# Mutations in a minibinder against a DC1 domain-containing protein

The target was a DC1 domain-containing protein from Mesangiospermae.

Target sequence: MMYSTSKSFRKETSITNTKCSEISHFSHPKHKLRFEYSEFPFKCDGCKEVGIGLRYKCSSICDYDLHMHCAIPSPSLYHPFYPKCSFQFLSKPPGNIPRYCNACEKGVTGFVYHCMTCGFDLHPCCAKLPMVLDDGEIKLYLYRKVSSPCHRCGQKGRSWSYRSSCKKCNLHVACVREIQRL

Starting binder: MTKREFRRRLEELKKKYGGPGRDVTILGFLLLVGTYKGMRIYIEKIPNERRRRAARELLDEFIASQ

Co-folded model of the target and the binder:
Amino acid sequence: MMYSTSKSFRKETSITNTKCSEISHFSHPKHKLRFEYSEFPFKCDGCKEVGIGLRYKCSSICDYDLHMHCAIPSPSLYHPFYPKCSFQFLSKPPGNIPRYCNACEKGVTGFVYHCMTCGFDLHPCCAKLPMVLDDGEIKLYLYRKVSSPCHRCGQKGRSWSYRSSCKKCNLHVACVREIQRL
Amino acid sequence: MTKREFRRRLEELKKKYGGPGRDVTILGFLLLVGTYKGMRIYIEKIPNERRRRAARELLDEFIASQ
Repeated sequence: MMYSTSKSFRKETSITNTKCSEISHFSHPKHKLRFEYSEFPFKCDGCKEVGIGLRYKCSSICDYDLHMHCAIPSPSLYHPFYPKCSFQFLSKPPGNIPRYCNACEKGVTGFVYHCMTCGFDLHPCCAKLPMVLDDGEIKLYLYRKVSSPCHRCGQKGRSWSYRSSCKKCNLHVACVREIQRL
Repeated sequence: MTKREFRRRLEELKKKYGGPGRDVTILGFLLLVGTYKGMRIYIEKIPNERRRRAARELLDEFIASQ
């Protein structure tokens, strides 16, 4: 999972503090899922993308994990890159056709934020990417498109990218996720 | 060791052994967006063997100080 610094990562410590140590989830009805922190990458069984850090994990012997945003999703969301879209959370992509995330250009096969009007799709983890990552030393800003080649893959693309404040370096969201998957 | 010092020492390795500055920039970003495992993989792509070894040792030192 990508996020700025640990202090800028939003913990659910707001006025409600609604995190539960165990939840029931429609996607894994056999067992409860327990809230925990993972120091190691995991594959989210909801959206099928890599996660790290906070997760809900099966309390039994199953190898089942969900991102926080997949476990307790907002039913809808707005994204500033697509101001005309109202994205709805769906447990699977609509229709029976291949769909690709507008943020990372990877396939969407599980949980998704879908805009019925525009036909855009976002992985939940992509939809919740921070607009700014800041560790106190450097800042990276999220852009919908950057014309310069990605510093990891050397390719241009339509993928969202994190770009440095000096504008000399950028990384595709998909490339950052590939590094995290290792 | 701080992230500032880590990035500074990466720049020193570039000055000492030469090679492209892109490695310094990318490794600096990976402190923010990546994982230590990802950083190790990227370090292993540094062509200069002495710089690669020094970068590996620097990352080990950084991790140990966290």

All structures and binding outcomes here were predicted by computation, not measured.

## Round 1: Leu32→Tyr

In the starting binder, the first baseline, Leu32 of helix 2 lay against the target's Leu133, Asp134, Asp135, Ile138 and Leu140. Carrying Leu32→Tyr, the binder formed a weaker predicted interaction than the baseline did. No reliable pose emerged, but tyrosine may have been too bulky for this partly hydrophobic site.

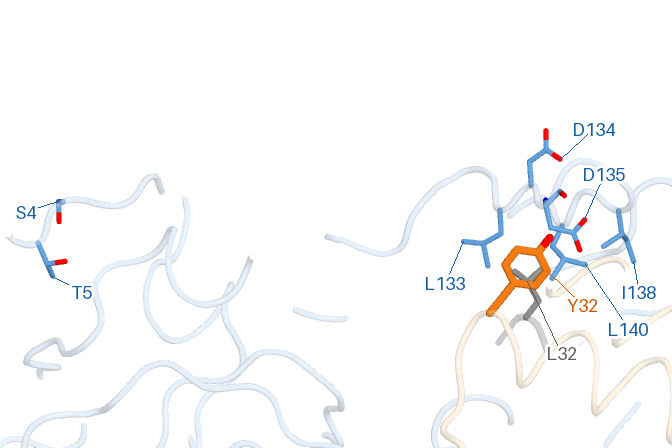
Leu32→Tyr, with the old side chain gray, the new one orange and target residues, including Leu133, Ile138 and Leu140, blue. Only one of the repeated predictions is pictured each time, with dashes for its possible hydrogen bonds; the text goes by what most predictions agree on, which may be fewer bonds.

## Round 2: Thr25→Val and Lys37→Arg

Thr25 in binder helix 2 touched the target's Cys169, while Lys37 in helix 3 rested on target Leu182 and hydrogen-bonded to its backbone. The predicted binding verdict on the pair was a large improvement, and this design became the baseline.

In a shifted pose, Val25 touched the target's His151 as well as Cys169, and Arg37 kept the hydrogen bond while lying against target Phe40. Replacing a hydroxyl with a methyl may have improved packing, and arginine's flat guanidinium group suits aromatic neighbors, but neither mutation was tested alone.

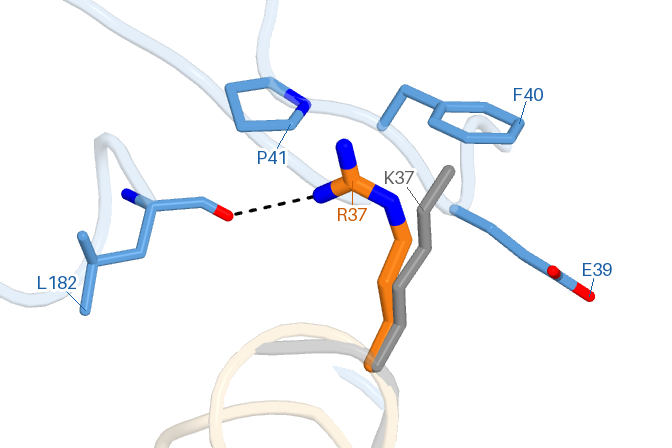
Lys37→Arg near target Glu39, Phe40 and Leu182, with the old binder laid onto the new pose.

## Round 3: Ile26→Val

Ile26 in binder helix 2 contacted the target's Arg152 and Ile179. The Ile26→Val form was predicted to grip the target less tightly. Valine, one carbon shorter, kept only Ile179, suggesting that spanning both neighbors took isoleucine's reach.

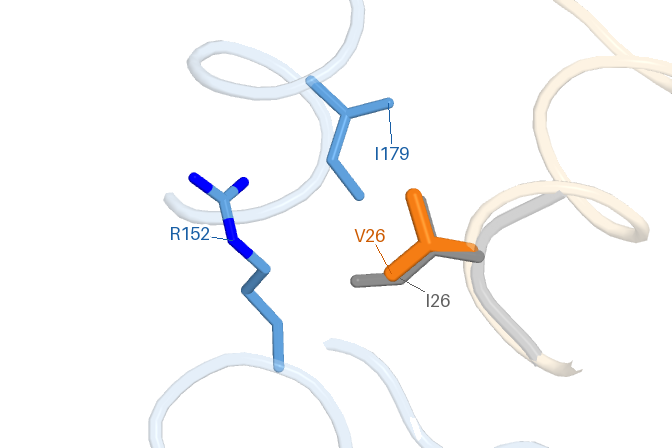
Ile26→Val beside target Arg152 and Ile179.

## Round 4: Lys3→Thr and Leu32→Glu

Lys3 in binder helix 1 touched target Asp135, and binder Leu32 sat among the target's Leu133, Asp135, Ile138 and Leu140. Carrying both mutations, the binder was greatly impaired in predicted binding and could not be placed reliably. Glutamate probably fitted poorly among hydrophobic side chains and an aspartate, though losing the lysine may also have mattered.

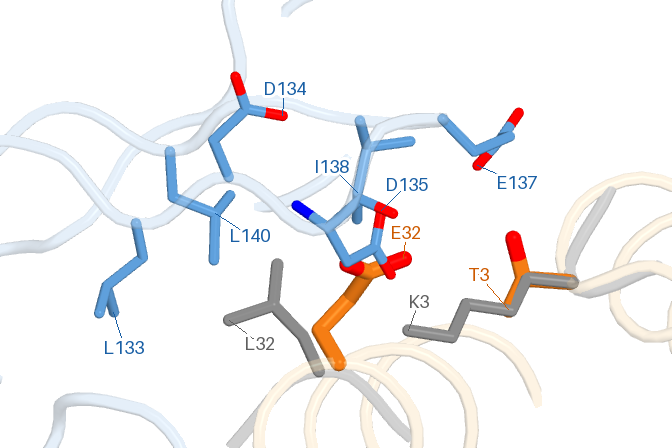
Lys3→Thr and Leu32→Glu laid onto the earlier pose, near target Leu133, Asp135, Ile138 and Leu140.

## Round 5: Lys3→Tyr

Here binder Lys3, the neighbor of target Asp135, changed alone. With tyrosine there, the modelled interaction was far weaker than the baseline's. The pose was uncertain, but removing a positive charge beside an acidic target loop was a plausible cause.

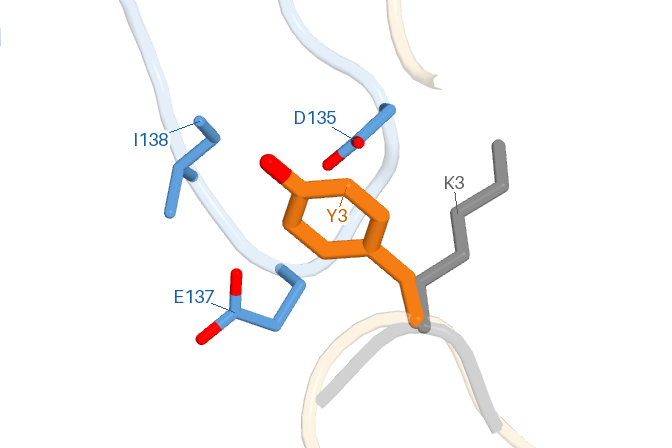
Lys3→Tyr laid onto the earlier pose, near target Asp135, Glu137 and Ile138.

## Round 6: Phe29→Leu and Gly34→Lys

Phe29 in binder helix 2 nestled against the target's Leu140, Leu171 and Val176, while Gly34 in the following loop grazed target Thr5. The computed verdict was that binding worsened greatly.

Leu29 kept the two target leucines but lost Val176, and Lys34 found no lasting partner. A less well filled hydrophobic patch, the loss of glycine's backbone freedom, or both could have been responsible.

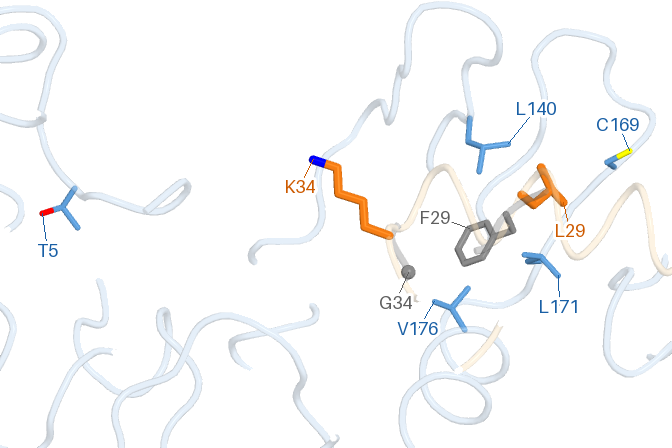
Phe29→Leu and Gly34→Lys with target Thr5, Leu140, Leu171 and Val176.

## Round 7: Leu32→Tyr and Ile41→Met

Binder Leu32 occupied the site around target Leu133 and Ile138, and Ile41 in helix 3 touched target Leu182. The doubly mutated form was expected to hold the target far less tightly. It yielded no trustworthy pose. Tyrosine had been unfavorable alone in the starting binder, making it a suspect, but methionine's share remained unknown.

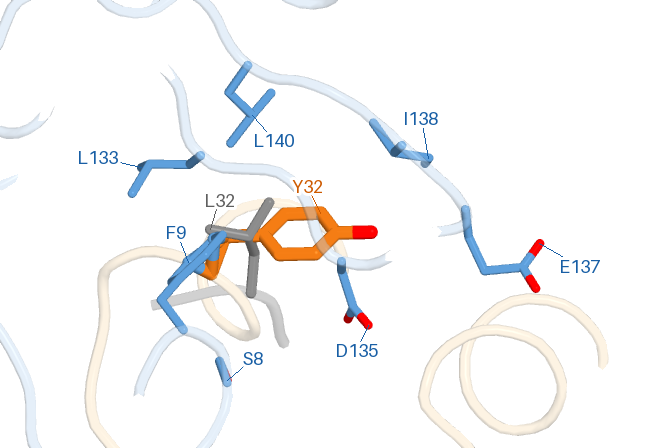
Leu32→Tyr with target Leu133, Asp135, Ile138 and Leu140.

## Round 8: Arg22→Glu

Arg22, early in binder helix 2, only brushed the target's His151 and Arg152. Carrying Arg22→Glu, the binder was impaired in predicted binding relative to the baseline. Glu22 made no persistent contact, and binder Phe29 traded target Val176 for Cys169 and Asn170. The cost may have come indirectly, through this repacking.

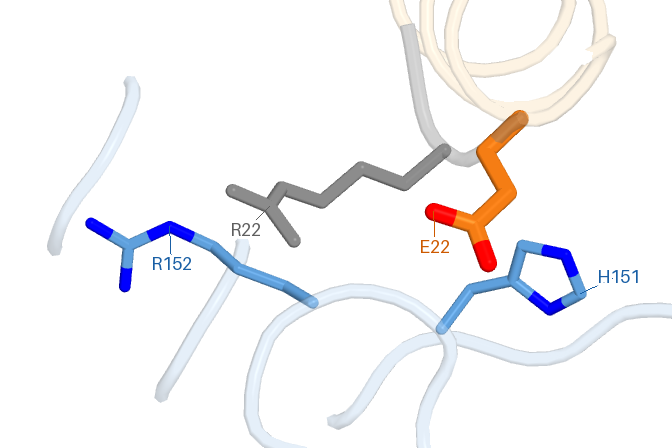
Arg22→Glu near target His151 and Arg152.

## Round 9: Phe29→Ser

The ring of binder Phe29 covered the target's Leu140, Leu171 and Val176. With serine in its place, the binder formed a far weaker predicted interaction. The pose moved, and Ser29 touched target Leu140 and Cys169. A small polar side chain probably could not replace the ring's broad hydrophobic surface.

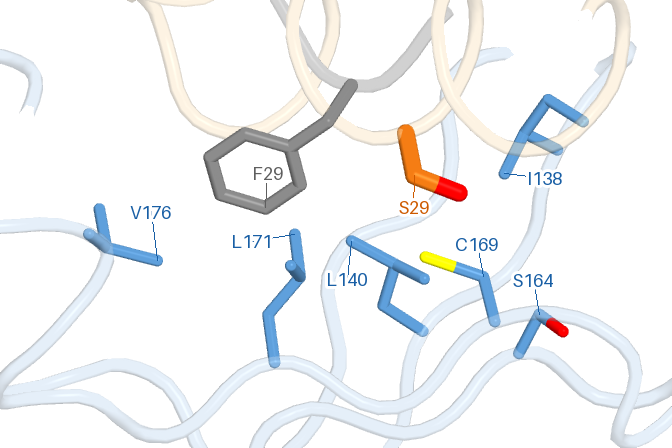
Phe29→Ser among target Leu140, Cys169, Leu171 and Val176.

## Round 10: Val25→Ser

Binder Val25 lay against the target's His151 and Cys169. The verdict on Val25→Ser was that modelled binding worsened. Ser25 retained only Cys169, the pose shifted, and binder Ile26 left target Arg152 and Ile179. Valine's nonpolar branches seemed to help seat helix 2.

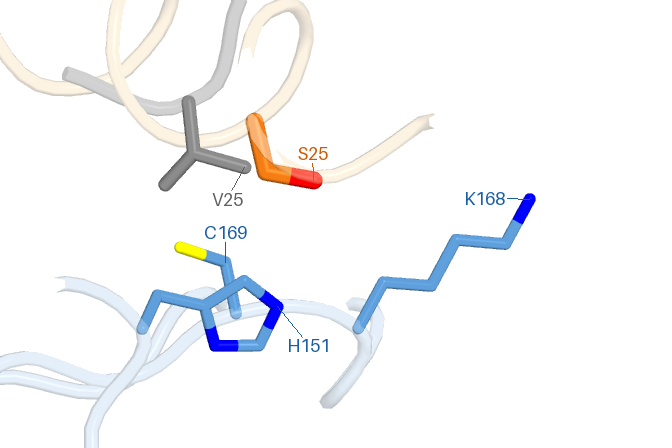
Val25→Ser beside target His151, Lys168 and Cys169.

## Round 11: Arg9→Lys and Arg51→Ala

Neither Arg9 in binder helix 1 nor Arg51 in helix 4 had a stable contact with the target. The form bearing both mutations was predicted to grip less tightly. The new residues also lacked target partners, and although some packing changed elsewhere, the contacts did not explain the result.

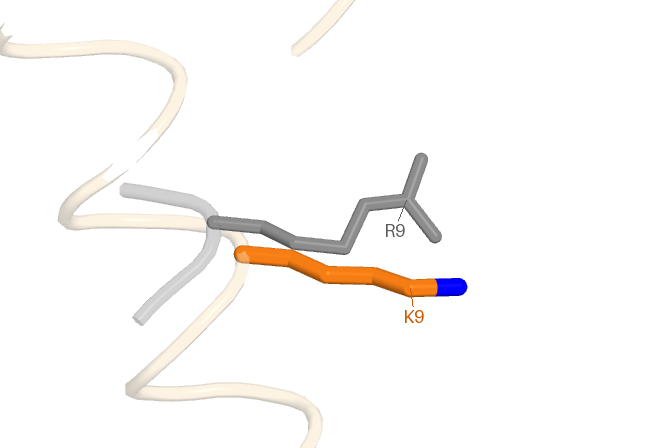
Arg9→Lys, with no target residue close enough to be drawn.

## Round 12: Arg7→Val and Leu32→Tyr

Arg7 in binder helix 1 formed a salt bridge with target Asp135 and leaned on Ile138, both of which binder Leu32 also touched. Carrying the two mutations, the binder was severely impaired in computed binding. No dependable pose was found. Loss of the salt bridge may have compounded crowding by tyrosine.

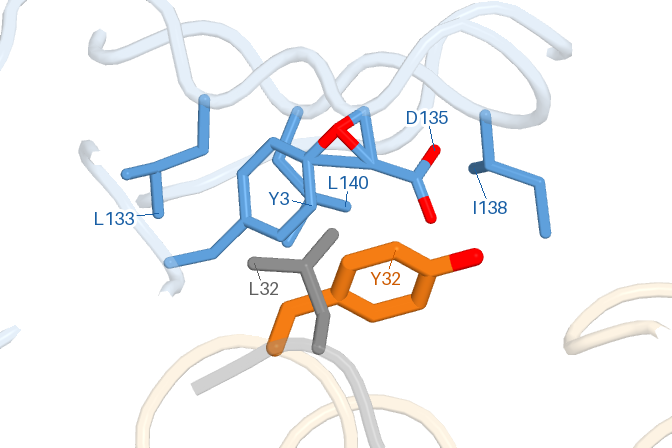
Leu32→Tyr near target Tyr3, Leu133, Asp135, Ile138 and Leu140.

## Round 13: Gly38→Ile

Gly38 in binder helix 3 made only glancing contact with target Leu182. With Gly38→Ile, the predicted interaction roughly matched the baseline's, and the mutation was not kept. Ile38 reached target Gln180, but binder Ile26 lost target Ile179 and binder Val33 lost target Leu133, so gains and losses may have cancelled.

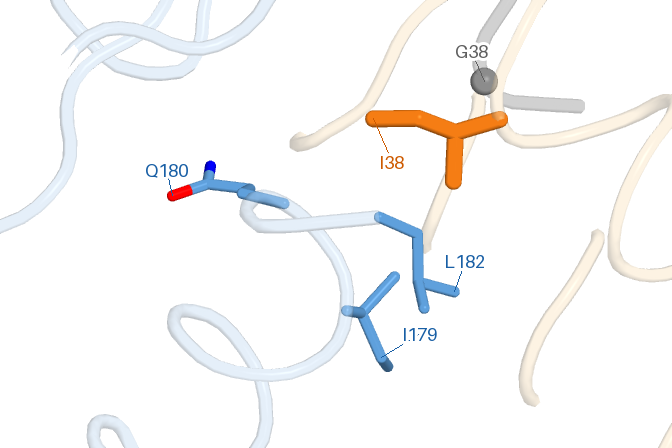
Gly38→Ile beside target Ile179, Gln180 and Leu182.

## Round 14: Gly21→Glu

Gly21, near the start of binder helix 2, had no regular target partner. The predicted verdict on Gly21→Glu was improved binding, and the mutation joined the baseline.

Glu21 only skimmed the target's His151 and Lys168, while binder Val25 gained target Leu171 and binder Phe29 gained target Ile179. Glutamate favors helices more than glycine does and may have steadied this one, perhaps helped by attraction to Lys168.

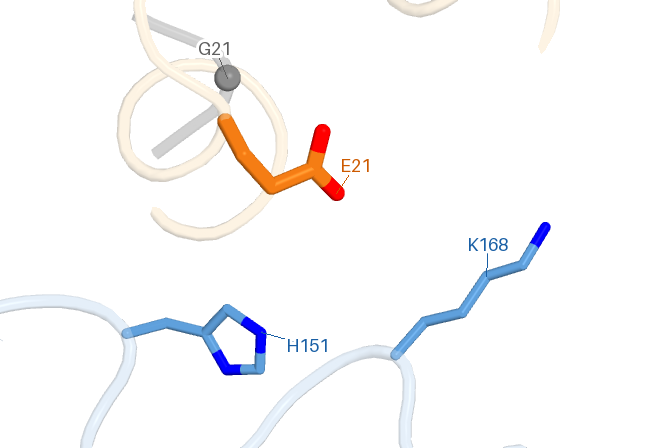
Gly21→Glu near target His151 and Lys168.

## Round 15: Val25→Met

Binder Val25 now touched the target's His151, Cys169 and Leu171. The Val25→Met form was predicted to hold the target less tightly. Met25 kept His151 and Cys169 but lost Leu171. Together with the serine result, this suggested that the site needed a compact, branched shape as well as hydrophobicity.

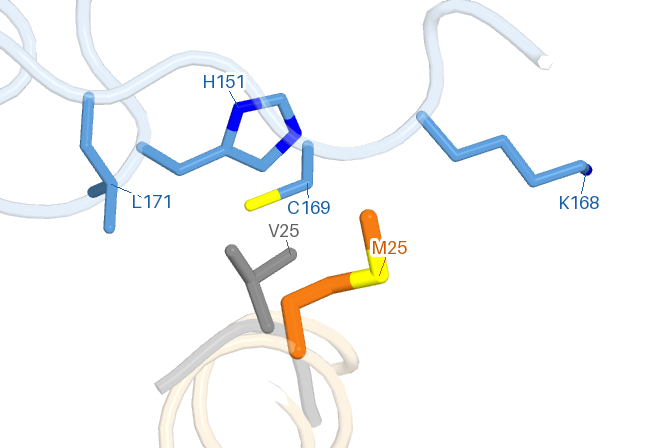
Val25→Met among target His151, Lys168, Cys169 and Leu171.

## Round 16: Arg7→Val

Binder Arg7, salt-bridged to target Asp135 and resting on Ile138, was this time mutated alone. Carrying Arg7→Val, the binder fell far below the baseline in predicted binding. Val7 held neither contact, and the pose shifted. Arginine's length and charge had probably anchored helix 1 to the acidic loop.

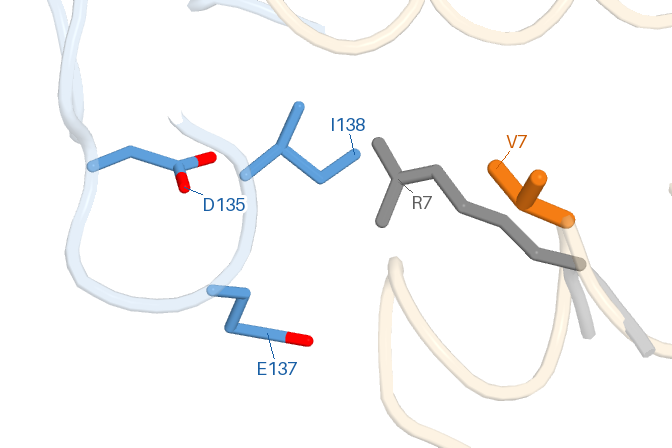
Arg7→Val near target Asp135, Glu137 and Ile138.

## Round 17: Thr35→Arg

Thr35, in the loop between binder helices 2 and 3, made no sustained target contact. Carrying Thr35→Arg, the binder formed a stronger predicted interaction and became the baseline.

Arg35 lay against target Ile52 and binder Phe29 gained target Leu133, although binder Arg37 lost its hydrogen bond to target Leu182. The longer side chain apparently reached a surface that threonine could not.

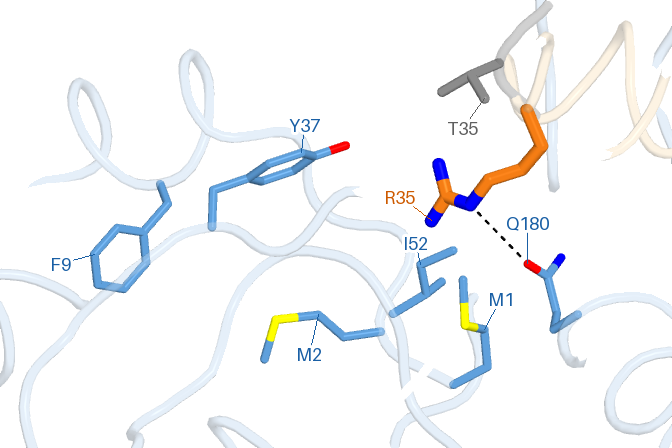
Thr35→Arg with target residues including Phe9, Tyr37, Ile52 and Gln180.

## Round 18: Gly28→Asn and Ala55→Leu

Neither Gly28 in binder helix 2 nor Ala55 in helix 4 consistently touched the target. The computed verdict was that binding held about steady, and the pair was not kept. Asn28 just grazed target Ile138, and Leu55 found no partner. Binder Lys3 gained a salt bridge to target Asp135 as binder Arg4 lost one to target Glu137, possibly an even trade.

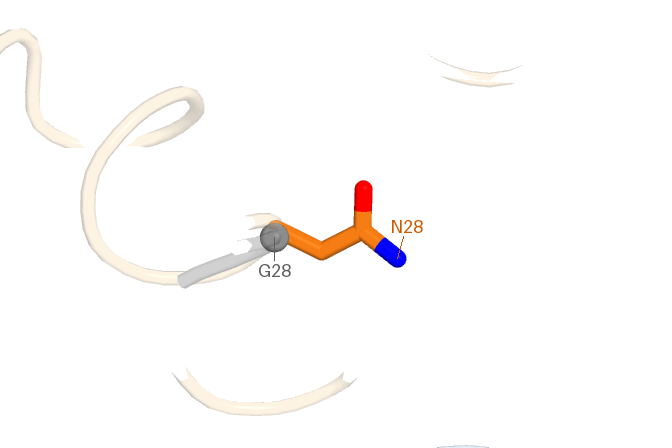
Gly28→Asn, with no target residue near enough to be drawn.

## The resulting design

The best design carried Gly21→Glu, Thr25→Val, Thr35→Arg and Lys37→Arg. It ranked far above the start in predicted binding, and its interface was modelled with confidence.

Final binder: MTKREFRRRLEELKKKYGGPERDVVILGFLLLVGRYRGMRIYIEKIPNERRRRAARELLDEFIASQ

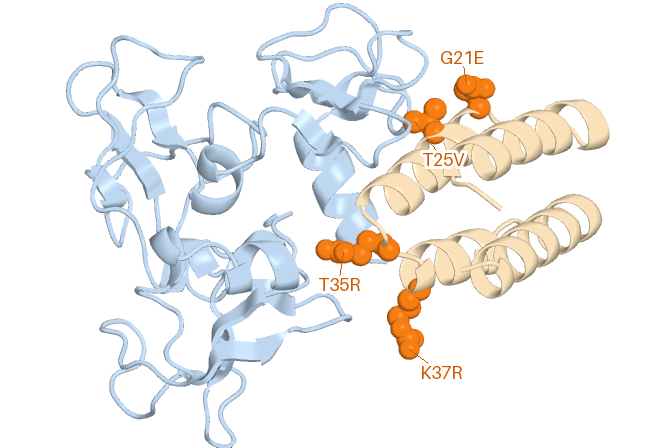
The whole final complex, with the target pale blue, the binder pale orange and side chains that differ from the start as orange spheres.

## What this target wants from a binder

The predictions favored a closely fitted hydrophobic face on binder helix 2. This meant an aromatic ring at position 29 against target Leu133, Leu140, Leu171 and Val176, and leucine at 32 against target Leu133, Ile138 and Leu140. Compact valine suited position 25, beside target His151, Cys169 and Leu171, while isoleucine at 26 spanned target Arg152 and Ile179.

Around that face, they favored long, positive side chains at binder positions 3 and 7, facing target Asp135. Glutamate at 21 and arginine at 35 each improved predicted binding. Arginine at 37 finally met target Glu39 and Phe40, though its own contribution was never isolated.

The changes to avoid, on these predictions, were tyrosine at binder position 3 or 32, valine at 7 or 26, glutamate at 22, serine at 25 or 29, and methionine at 25. Glutamate at 32 and leucine at 29 were also suspect, but each was tried only alongside another mutation.